# Shaping a minibinder interface with head decoration protein D

The starting design is a 65-residue minibinder that lays its first strand alongside a strand of the target, bacteriophage lambda head decoration protein D from Paracoccaceae, and rests its helix on the adjoining surface. All structures and binding outcomes here are computed, not measured in an assay.

Target sequence: MALKQSNMAQLRETTPSGYVSGARMVGIATYTVAQAFTAASDKLELAVLPADARLVSAELIGVGVGAITATMGLMSGEVGASDNARTVGNQLLAAVSINDTAAKATTLACLNIAPSNVHRSIGVTLSGNVAAGSAKKITLVLEYVF

Starting binder: GEQEYLLRVDLEGFSEEQAEEEFERTGERAREAYLSLADGMSMLEAYVEEEDGNYTLYFEFRRNN

The two are predicted to dock like this:
């Protein structure tokens, strides 16, 4: 782990006084298709929505994955568990194109996901196979608050 | 596949002391969430930036095998 200190020096120079607001979280999760993705069997566990977080925005971006669609939502089961019974929901995206483009979940879909006291994964399934390629990427941009 | 995660936290109206406290708290929460995704996931970088009195936290995680 590397901790850089240049930003802490900047903190010493400026301190706002008298006003405090909440934190806004932006997560960016990137998966590189280094091994072929088999649509019939594979599920992509891409990001975690932390316990107590309120999801505000979710945008899925595909690069080099071809003319396929993506389905995105909450994954069942524990974060990180190797269990083929885990499912991927469609609360956020239901079979939308990510062919060198972005697909953004509606704000309503994000807000319909109630906060939970446990961490939950956000997963993706694809409508078709994707051959391996180091330039092929699937990226999720999340925004959430506590 | 190779996985990367970057967490950016925008802090509006936080003092330096509050930003340092939030840096520690959010870093711990992020580690709890993301280190459990897979063996070999590690926090690569963590730092704070300030611009015009507003603080931004960054946390980067990566899994390489």
């Amino acid at each position: 782990m590397a901790l850089k200190q240049s930003n802490m020096a900047q903190l010493r120079e400026t301190t706002p006084s008298g006003y405090v607001s909440g934190a806004r979280m932006v997560g960016i999760a990137t998966y590189t298709v280094a091994q072929a993705f088999t649509a019939a069997s594979d599920k992509l566990e891409l990001a975690v929505l932390p316990a107590d977080a309120r999801l505000v925005s979710a945008e899925l971006i595909g690069v080099g994955v071809g003319a396929i669609t993506a389905t995105m939502g909450l994954m069942s089961g524990e974060v990180g568990a190797s269990d083929n019974a885990r499912t991927v929901g469609n609360q956020l995206l239901a079979a939308v194109s990510i062919n060198d483009t972005a697909a953004k979940a509606t704000t309503l879909a994000c807000l319909n996901i109630a906060p939970s006291n446990v961490h939950r994964s956000i997963g993706v399934t694809l409508s078709g196979n994707v051959a391996a390629g180091s330039a092929k990427k699937i990226t999720l941009v999340l925004e959430y608050v506590f | 596949g190779e996985q990367e995660y970057l967490l950016r936290v925008d802090l509006e109206g936080f003092s330096e002391e509050q930003a340092e406290e939030e840096f520690e708290r959010t870093g711990e929460r992020a580690r709890e969430a993301y280190l459990s995704l897979a063996d070999g996931m590690s926090m690569l970088e963590a730092y704070v930036e300030e611009e015009d009195g507003n603080y931004t936290l960054y946390f980067e995680f990566r899994r390489n095998n």

Binder Glu2, Glu4, Leu6, Arg8 and Asp10 form backbone hydrogen bonds with target Thr32, Thr30, Ile28, Val26 and Arg24, respectively. The binder's following loop meets target Val20 to Gly22, and its helix covers a largely nonpolar patch around target Val48. Each trial modifies the baseline, the best design so far.

## The helix face and the paired strand

Trial 1 makes p.Gln18Ala + p.Arg29Lys + p.Ala33Ser. Binder Gln18 has no lasting target contact, Arg29 lies against target Pro50 and Phe146, and Ala33 meets target Val48 and His119. The combination is predicted to be deleterious. No reliable binding mode emerges; the helix edits may disturb packing, but neither is isolated.

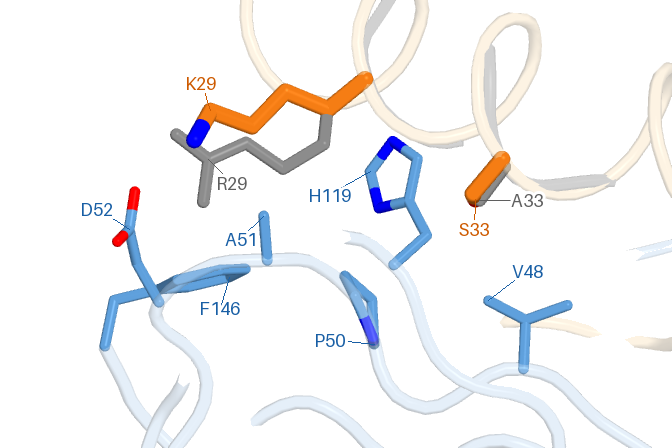
Edits p.Ala33Ser + p.Arg29Lys near target Val48, Pro50, His119 and Phe146, with old side chains gray, new ones orange and target residues blue. Throughout, dashed lines are the polar contacts of just the one model drawn; the discussion ignores those that don't recur across predictions.

Trial 2, p.Met43Thr, changes a second-strand residue with no persistent target contact. It is predicted to be deleterious. The binder's placement becomes uncertain, perhaps because methionine supports its fold.

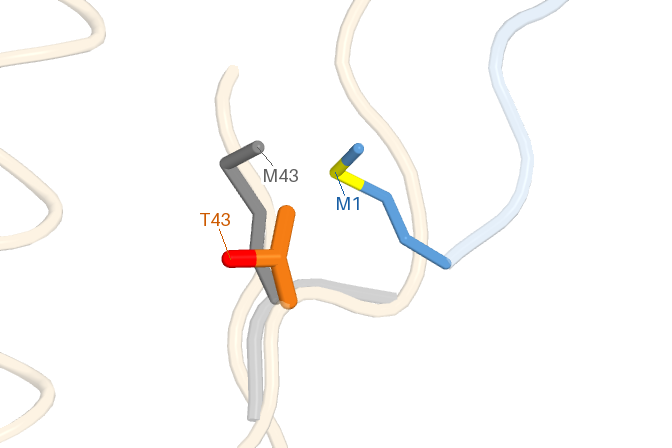
Edit p.Met43Thr, overlaid on the earlier pose, near target Met1.

Trial 3 introduces p.Leu6Tyr + p.Gly13Trp + p.Tyr55Leu. Binder Leu6 pairs with and rests against target Ile28, Gly13 grazes target Pro16, and Tyr55 lacks a regular target partner. The effect is predicted to be strongly deleterious. The complex is poorly defined, possibly because the new rings crowd the strand and loop.

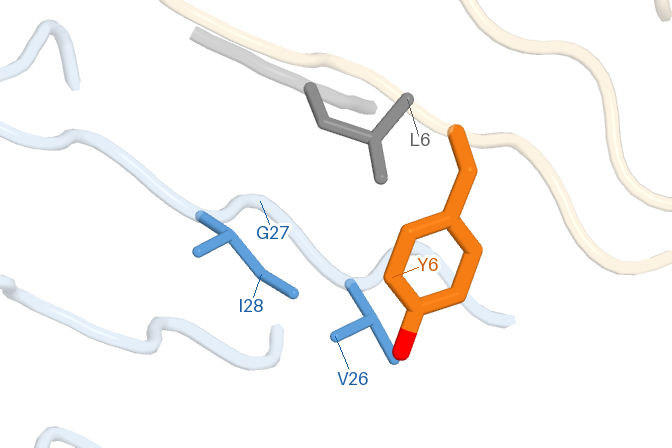
Edit p.Leu6Tyr, overlaid on the earlier pose, beside target Val26 to Ile28.

In trial 4, p.Leu37Gln + p.Met43Phe + p.Val48Ala, binder Leu37 initially touches target Glu45, Val48 and Val79. The binder's own Val48 meets target Met8, while Met43 stays off the interface. The set is predicted to be deleterious. Docking is unresolved; polar glutamine may suit the target's valines poorly.

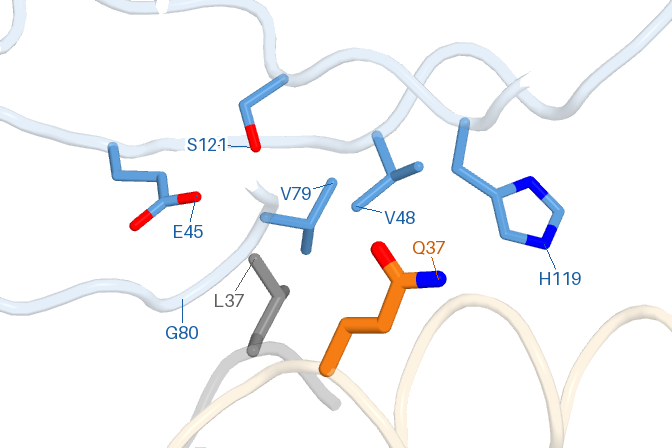
Edit p.Leu37Gln, overlaid on the earlier pose, near target Glu45, Val48 and Val79.

## The strand's end, the loop and the neighbouring helix

Trial 5, p.Leu11Gln, replaces the side chain resting on target Ala23. This edit is predicted to be deleterious. No dependable pose results, suggesting that this contact needs a nonpolar partner.

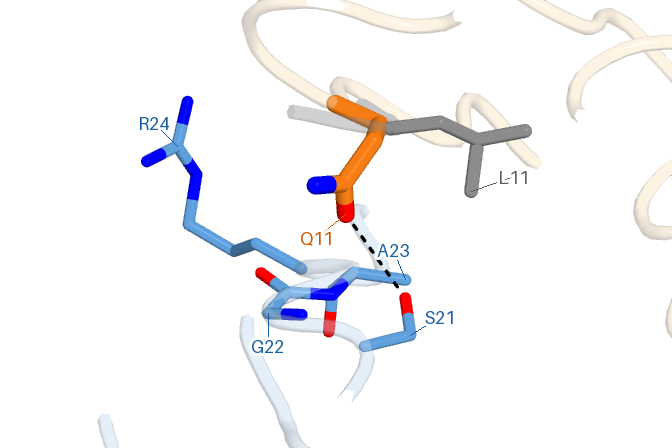
Edit p.Leu11Gln beside target Ser21 to Arg24.

Trial 6 applies p.Gly13Pro to the glycine that brushes target Pro16. Proline is predicted to be deleterious. The binder cannot be placed reliably; as with tryptophan, the loop may miss glycine's backbone freedom.

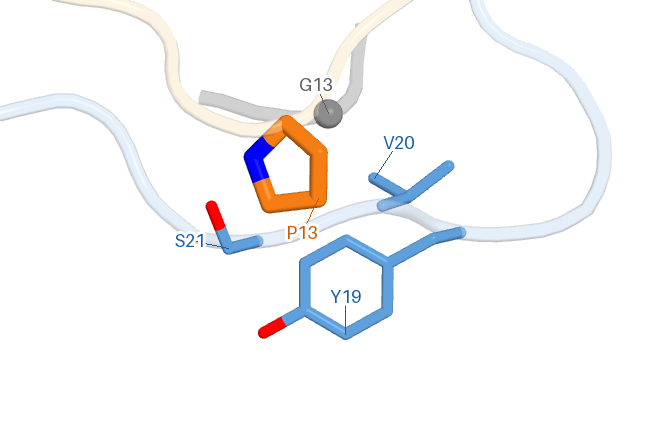
Edit p.Gly13Pro, overlaid on the earlier pose, near target Tyr19 to Ser21.

Trial 7 combines p.Tyr5Leu + p.Glu12Pro + p.Tyr34Phe. Binder Tyr5 covers target Gly27 to Ala29, and Glu12 skims target Gly22. Binder Tyr34 contacts target Ala47 and Val48, hydrogen bonding to the latter's backbone. Together the edits are predicted to be deleterious. In a shifted pose, Leu5 keeps only target Ala29 and Phe34 only target Val48, without the hydrogen bond. Binder Arg8 gains target Val26 but nears the like-charged target Arg24. Thinner packing and repulsion may both contribute.

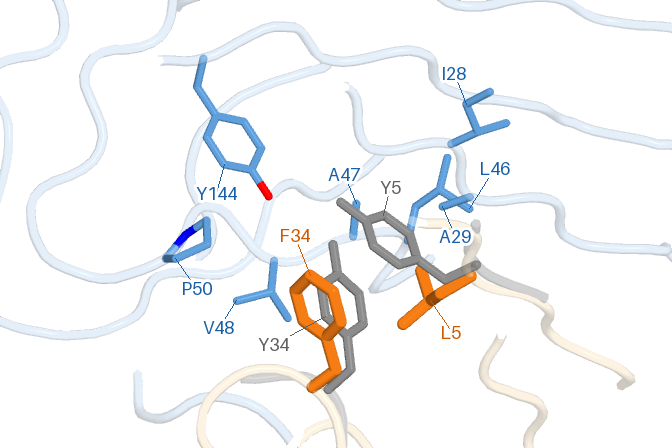
Edits p.Tyr5Leu + p.Tyr34Phe near target Ile28, Ala29, Ala47 and Val48.

Trial 8, p.Glu12Trp, alters only the glutamate skimming target Gly22. The change is predicted to be deleterious. It leaves the pose uncertain and, with the proline variant, suggests that this loop position prefers a polar residue.

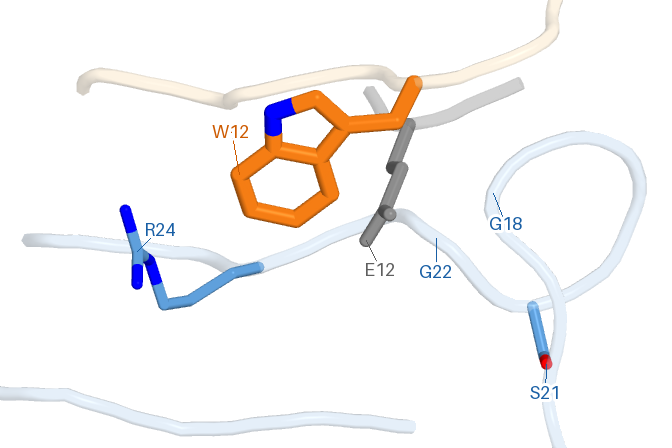
Edit p.Glu12Trp near target Ser21, Gly22 and Arg24.

Trial 9 makes p.Phe14Tyr + p.Glu32Asp + p.Leu37Met. Binder Phe14 lies over target Val20 to Gly22, Glu32 just reaches target His119, and Leu37 meets target Glu45, Val48 and Val79. The set is predicted to be beneficial and becomes the baseline. The pose moves: Tyr14 retains target Gly22, Asp32 hydrogen bonds to target His119, and Met37 spans target Glu45, Leu46, Ala47 and Val79. The shorter acid and flexible methionine may fit better, though credit cannot be divided.

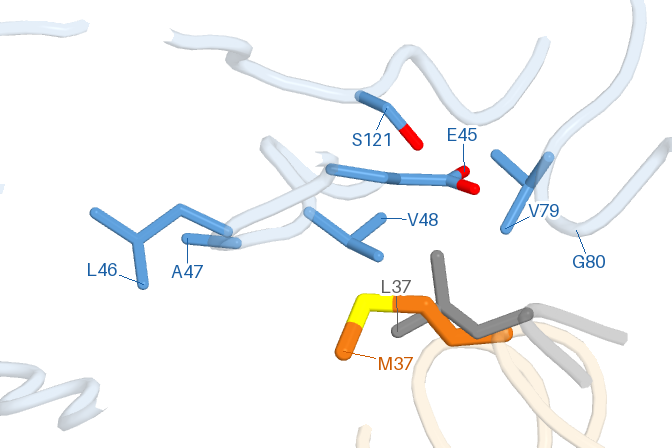
Edit p.Leu37Met among target Glu45 to Val48 and Val79.

Trial 10 tests p.Asp10Glu + p.Tyr14Phe + p.Tyr34Phe. Binder Asp10 holds target Arg24 through backbone pairing and a salt bridge, Tyr14 touches target Gly22, and Tyr34 still bonds to target Val48. The result is predicted to be strongly deleterious. No clear arrangement remains, perhaps because a longer acid and missing hydroxyls upset polar contacts.

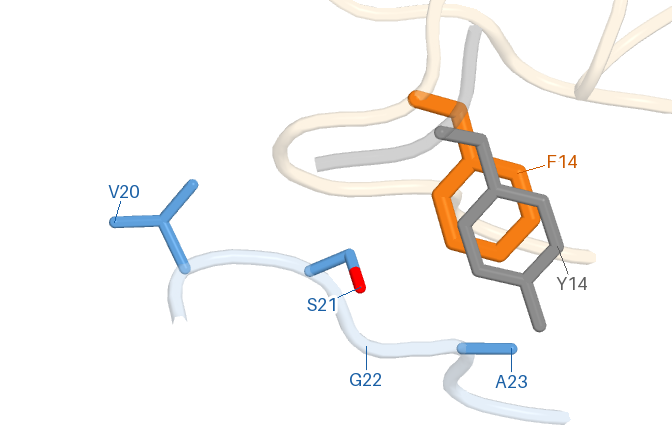
Edit p.Tyr14Phe beside target Val20 to Ala23.

## The periphery and the strand edge

Trial 11, p.Leu35Phe + p.Val48Ala + p.Asn64Glu, changes binder residues without sustained target contact in the baseline. It is predicted to be beneficial, and all three edits are carried forward. The new residues also stay off the interface, but the pose shifts. Binder Ala33 gains target Pro50, Tyr5 loses target Gly27 and Ile28, and Leu7 loses target Met25. These contacts do not readily explain the gain.

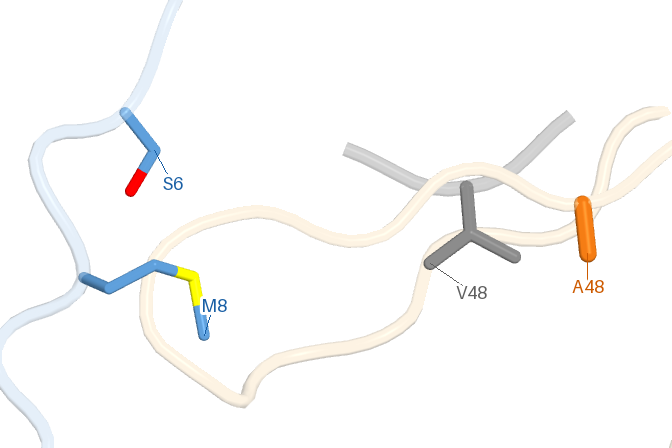
Edit p.Val48Ala near target Ser6 and Met8.

Trial 12 makes p.Ser15Thr at a loop position lacking a target partner. The edit is predicted to be neutral and is not kept. Although the pose moves, threonine finds no partner either.

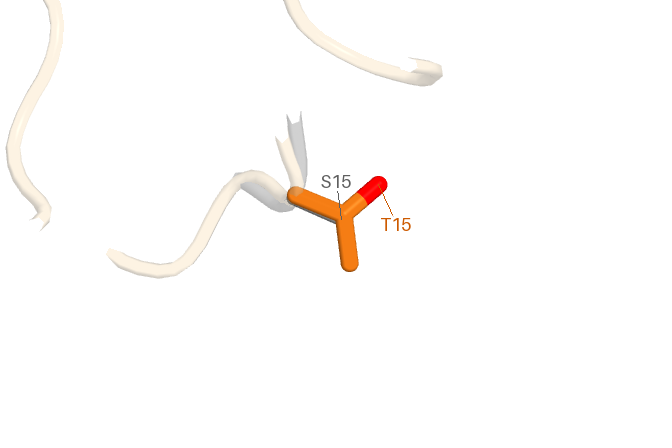
Edit p.Ser15Thr, with the old binder overlaid on the new pose and no target residue close enough to draw.

Trial 13 introduces p.Gly1Lys + p.Leu6Val + p.Ala33Glu. Binder Gly1 brushes target Tyr31, Thr32 and Ala34, Leu6 rests on target Ile28, and Ala33 nestles against target Val48, Pro50 and His119. These edits are predicted to be deleterious. Lys1 makes no lasting contact, Val6 keeps only backbone pairing, and Glu33 merely grazes target His119, whose bond to binder Asp32 disappears. Other strand contacts rearrange. Valine may be too short, and glutamate too large and polar.

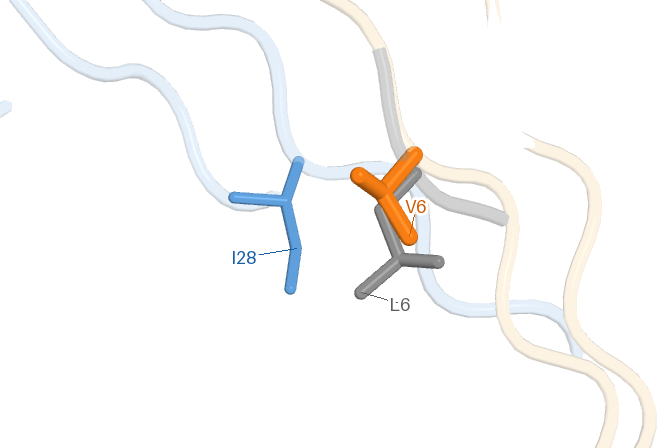
Edit p.Leu6Val beside target Ile28.

In trial 14, p.Glu4Met + p.Leu11Phe + p.Asp52Tyr, binder Glu4 initially pairs with target Thr30, Leu11 touches target Ala23, and Asp52 is off the interface. The combination is predicted to be strongly deleterious. Its pose is unresolved; alongside the glutamine variant, this hints that position 11 needs leucine's shape as well as its hydrophobicity.

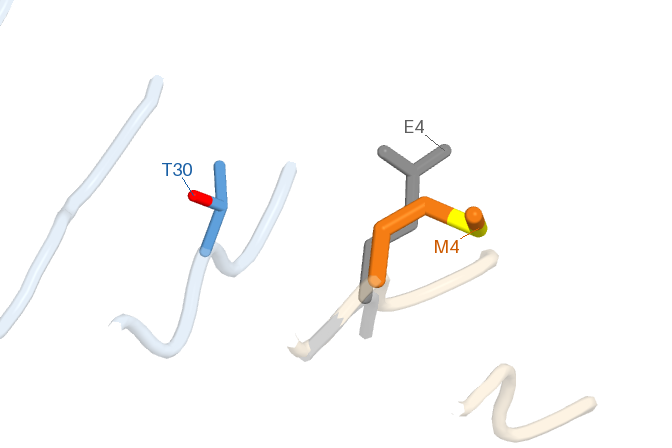
Edit p.Glu4Met, overlaid on the earlier pose, beside target Thr30.

Trial 15, p.Arg63Val, replaces an arginine in faint contact with target Glu45. Valine is predicted to be deleterious. That contact vanishes, and a shift brings binder Ser36 against target Val79. Lost charge attraction is a plausible cause.

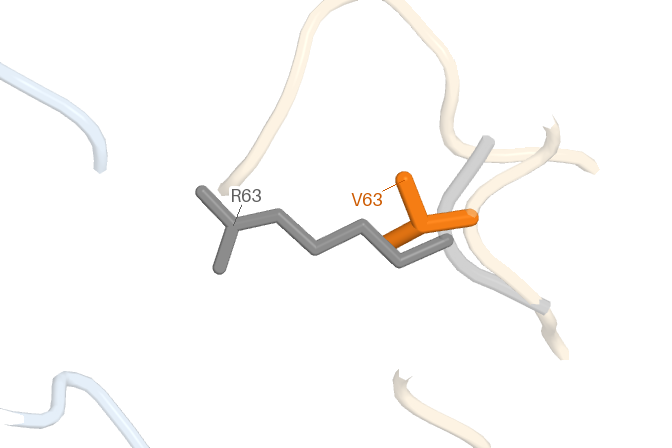
Edit p.Arg63Val, with the old binder overlaid on the new pose and no target residue close enough to draw.

## Along the helix

Trial 16, p.Thr26Ser, changes a residue that lightly touches target Met25. Serine is predicted to be beneficial and joins the baseline. The contact stays marginal, so it leaves the gain unexplained; the helix may accommodate an unbranched side chain more easily.

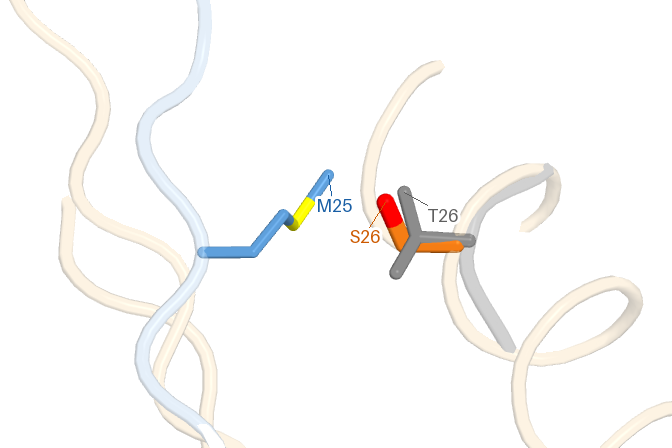
Edit p.Thr26Ser near target Met25, with the old binder overlaid on the new pose.

Trial 17 combines p.Phe23Trp + p.Ala33Leu + p.Ser36Ala. Binder Phe23 has no regular target contact, Ala33 meets target Val48, Pro50 and His119, and Ser36 skims target Val79, Gly80 and His119. The set is predicted to be strongly deleterious. Trp23 stays off the interface and Ala36 remains marginal. Binder Leu33 and Tyr34 both lose target Val48, and the hydrogen bonds from binder Asp32 to target His119 and from binder Tyr5 to target Leu46 break. Leucine may wedge the helix away.

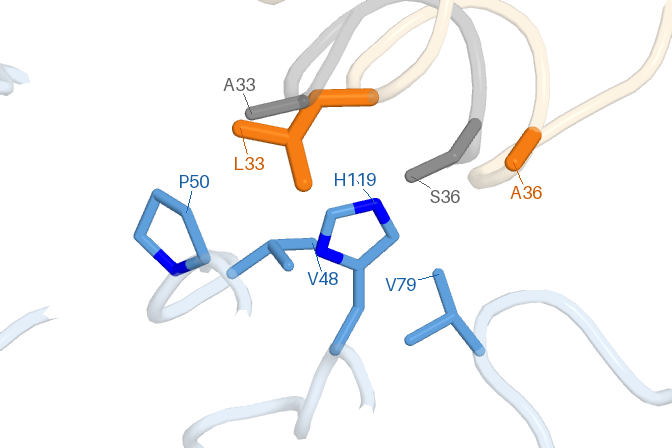
Edits p.Ala33Leu + p.Ser36Ala near target Val48, Pro50, Val79 and His119.

## The whole interface

The best design comes from trial 16 and carries p.Phe14Tyr + p.Thr26Ser + p.Glu32Asp + p.Leu35Phe + p.Leu37Met + p.Val48Ala + p.Asn64Glu. Relative to the start, this set is predicted to be strongly beneficial, and the interface is modelled with confidence.

Final binder: GEQEYLLRVDLEGYSEEQAEEEFERSGERARDAYFSMADGMSMLEAYAEEEDGNYTLYFEFRREN

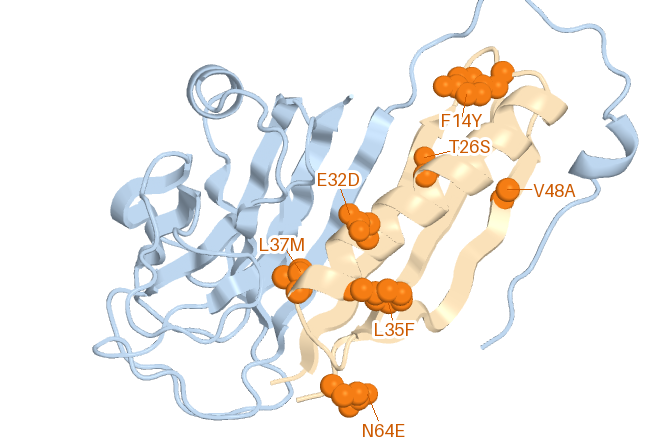
The final complex, with the target pale blue, the binder pale orange and side chains that differ from the start as orange spheres.

The predictions favor a binder strand whose even positions from 2 to 10 pair with target Thr32 to Arg24. Nonpolar packing accompanies this pairing: binder Tyr5, Leu6, Val9 and Leu11 cover target Ala29, Ile28, Met25 and Ala23, respectively. An aromatic residue at binder position 14 lies over target Ser21 and Gly22, while binder Glu45 and Tyr47 engage target Lys4.

On the helix, they favor a short acid at 32 for target His119, alanine at 33, and tyrosine at 34 and methionine at 37 around target Val48, although this evidence comes from combined edits. Larger or polar residues at 33 appear best avoided. Single edits favor serine over threonine at binder position 26 and argue against glutamine at 11, tryptophan at 12, proline at 13, threonine at 43 and valine at 63.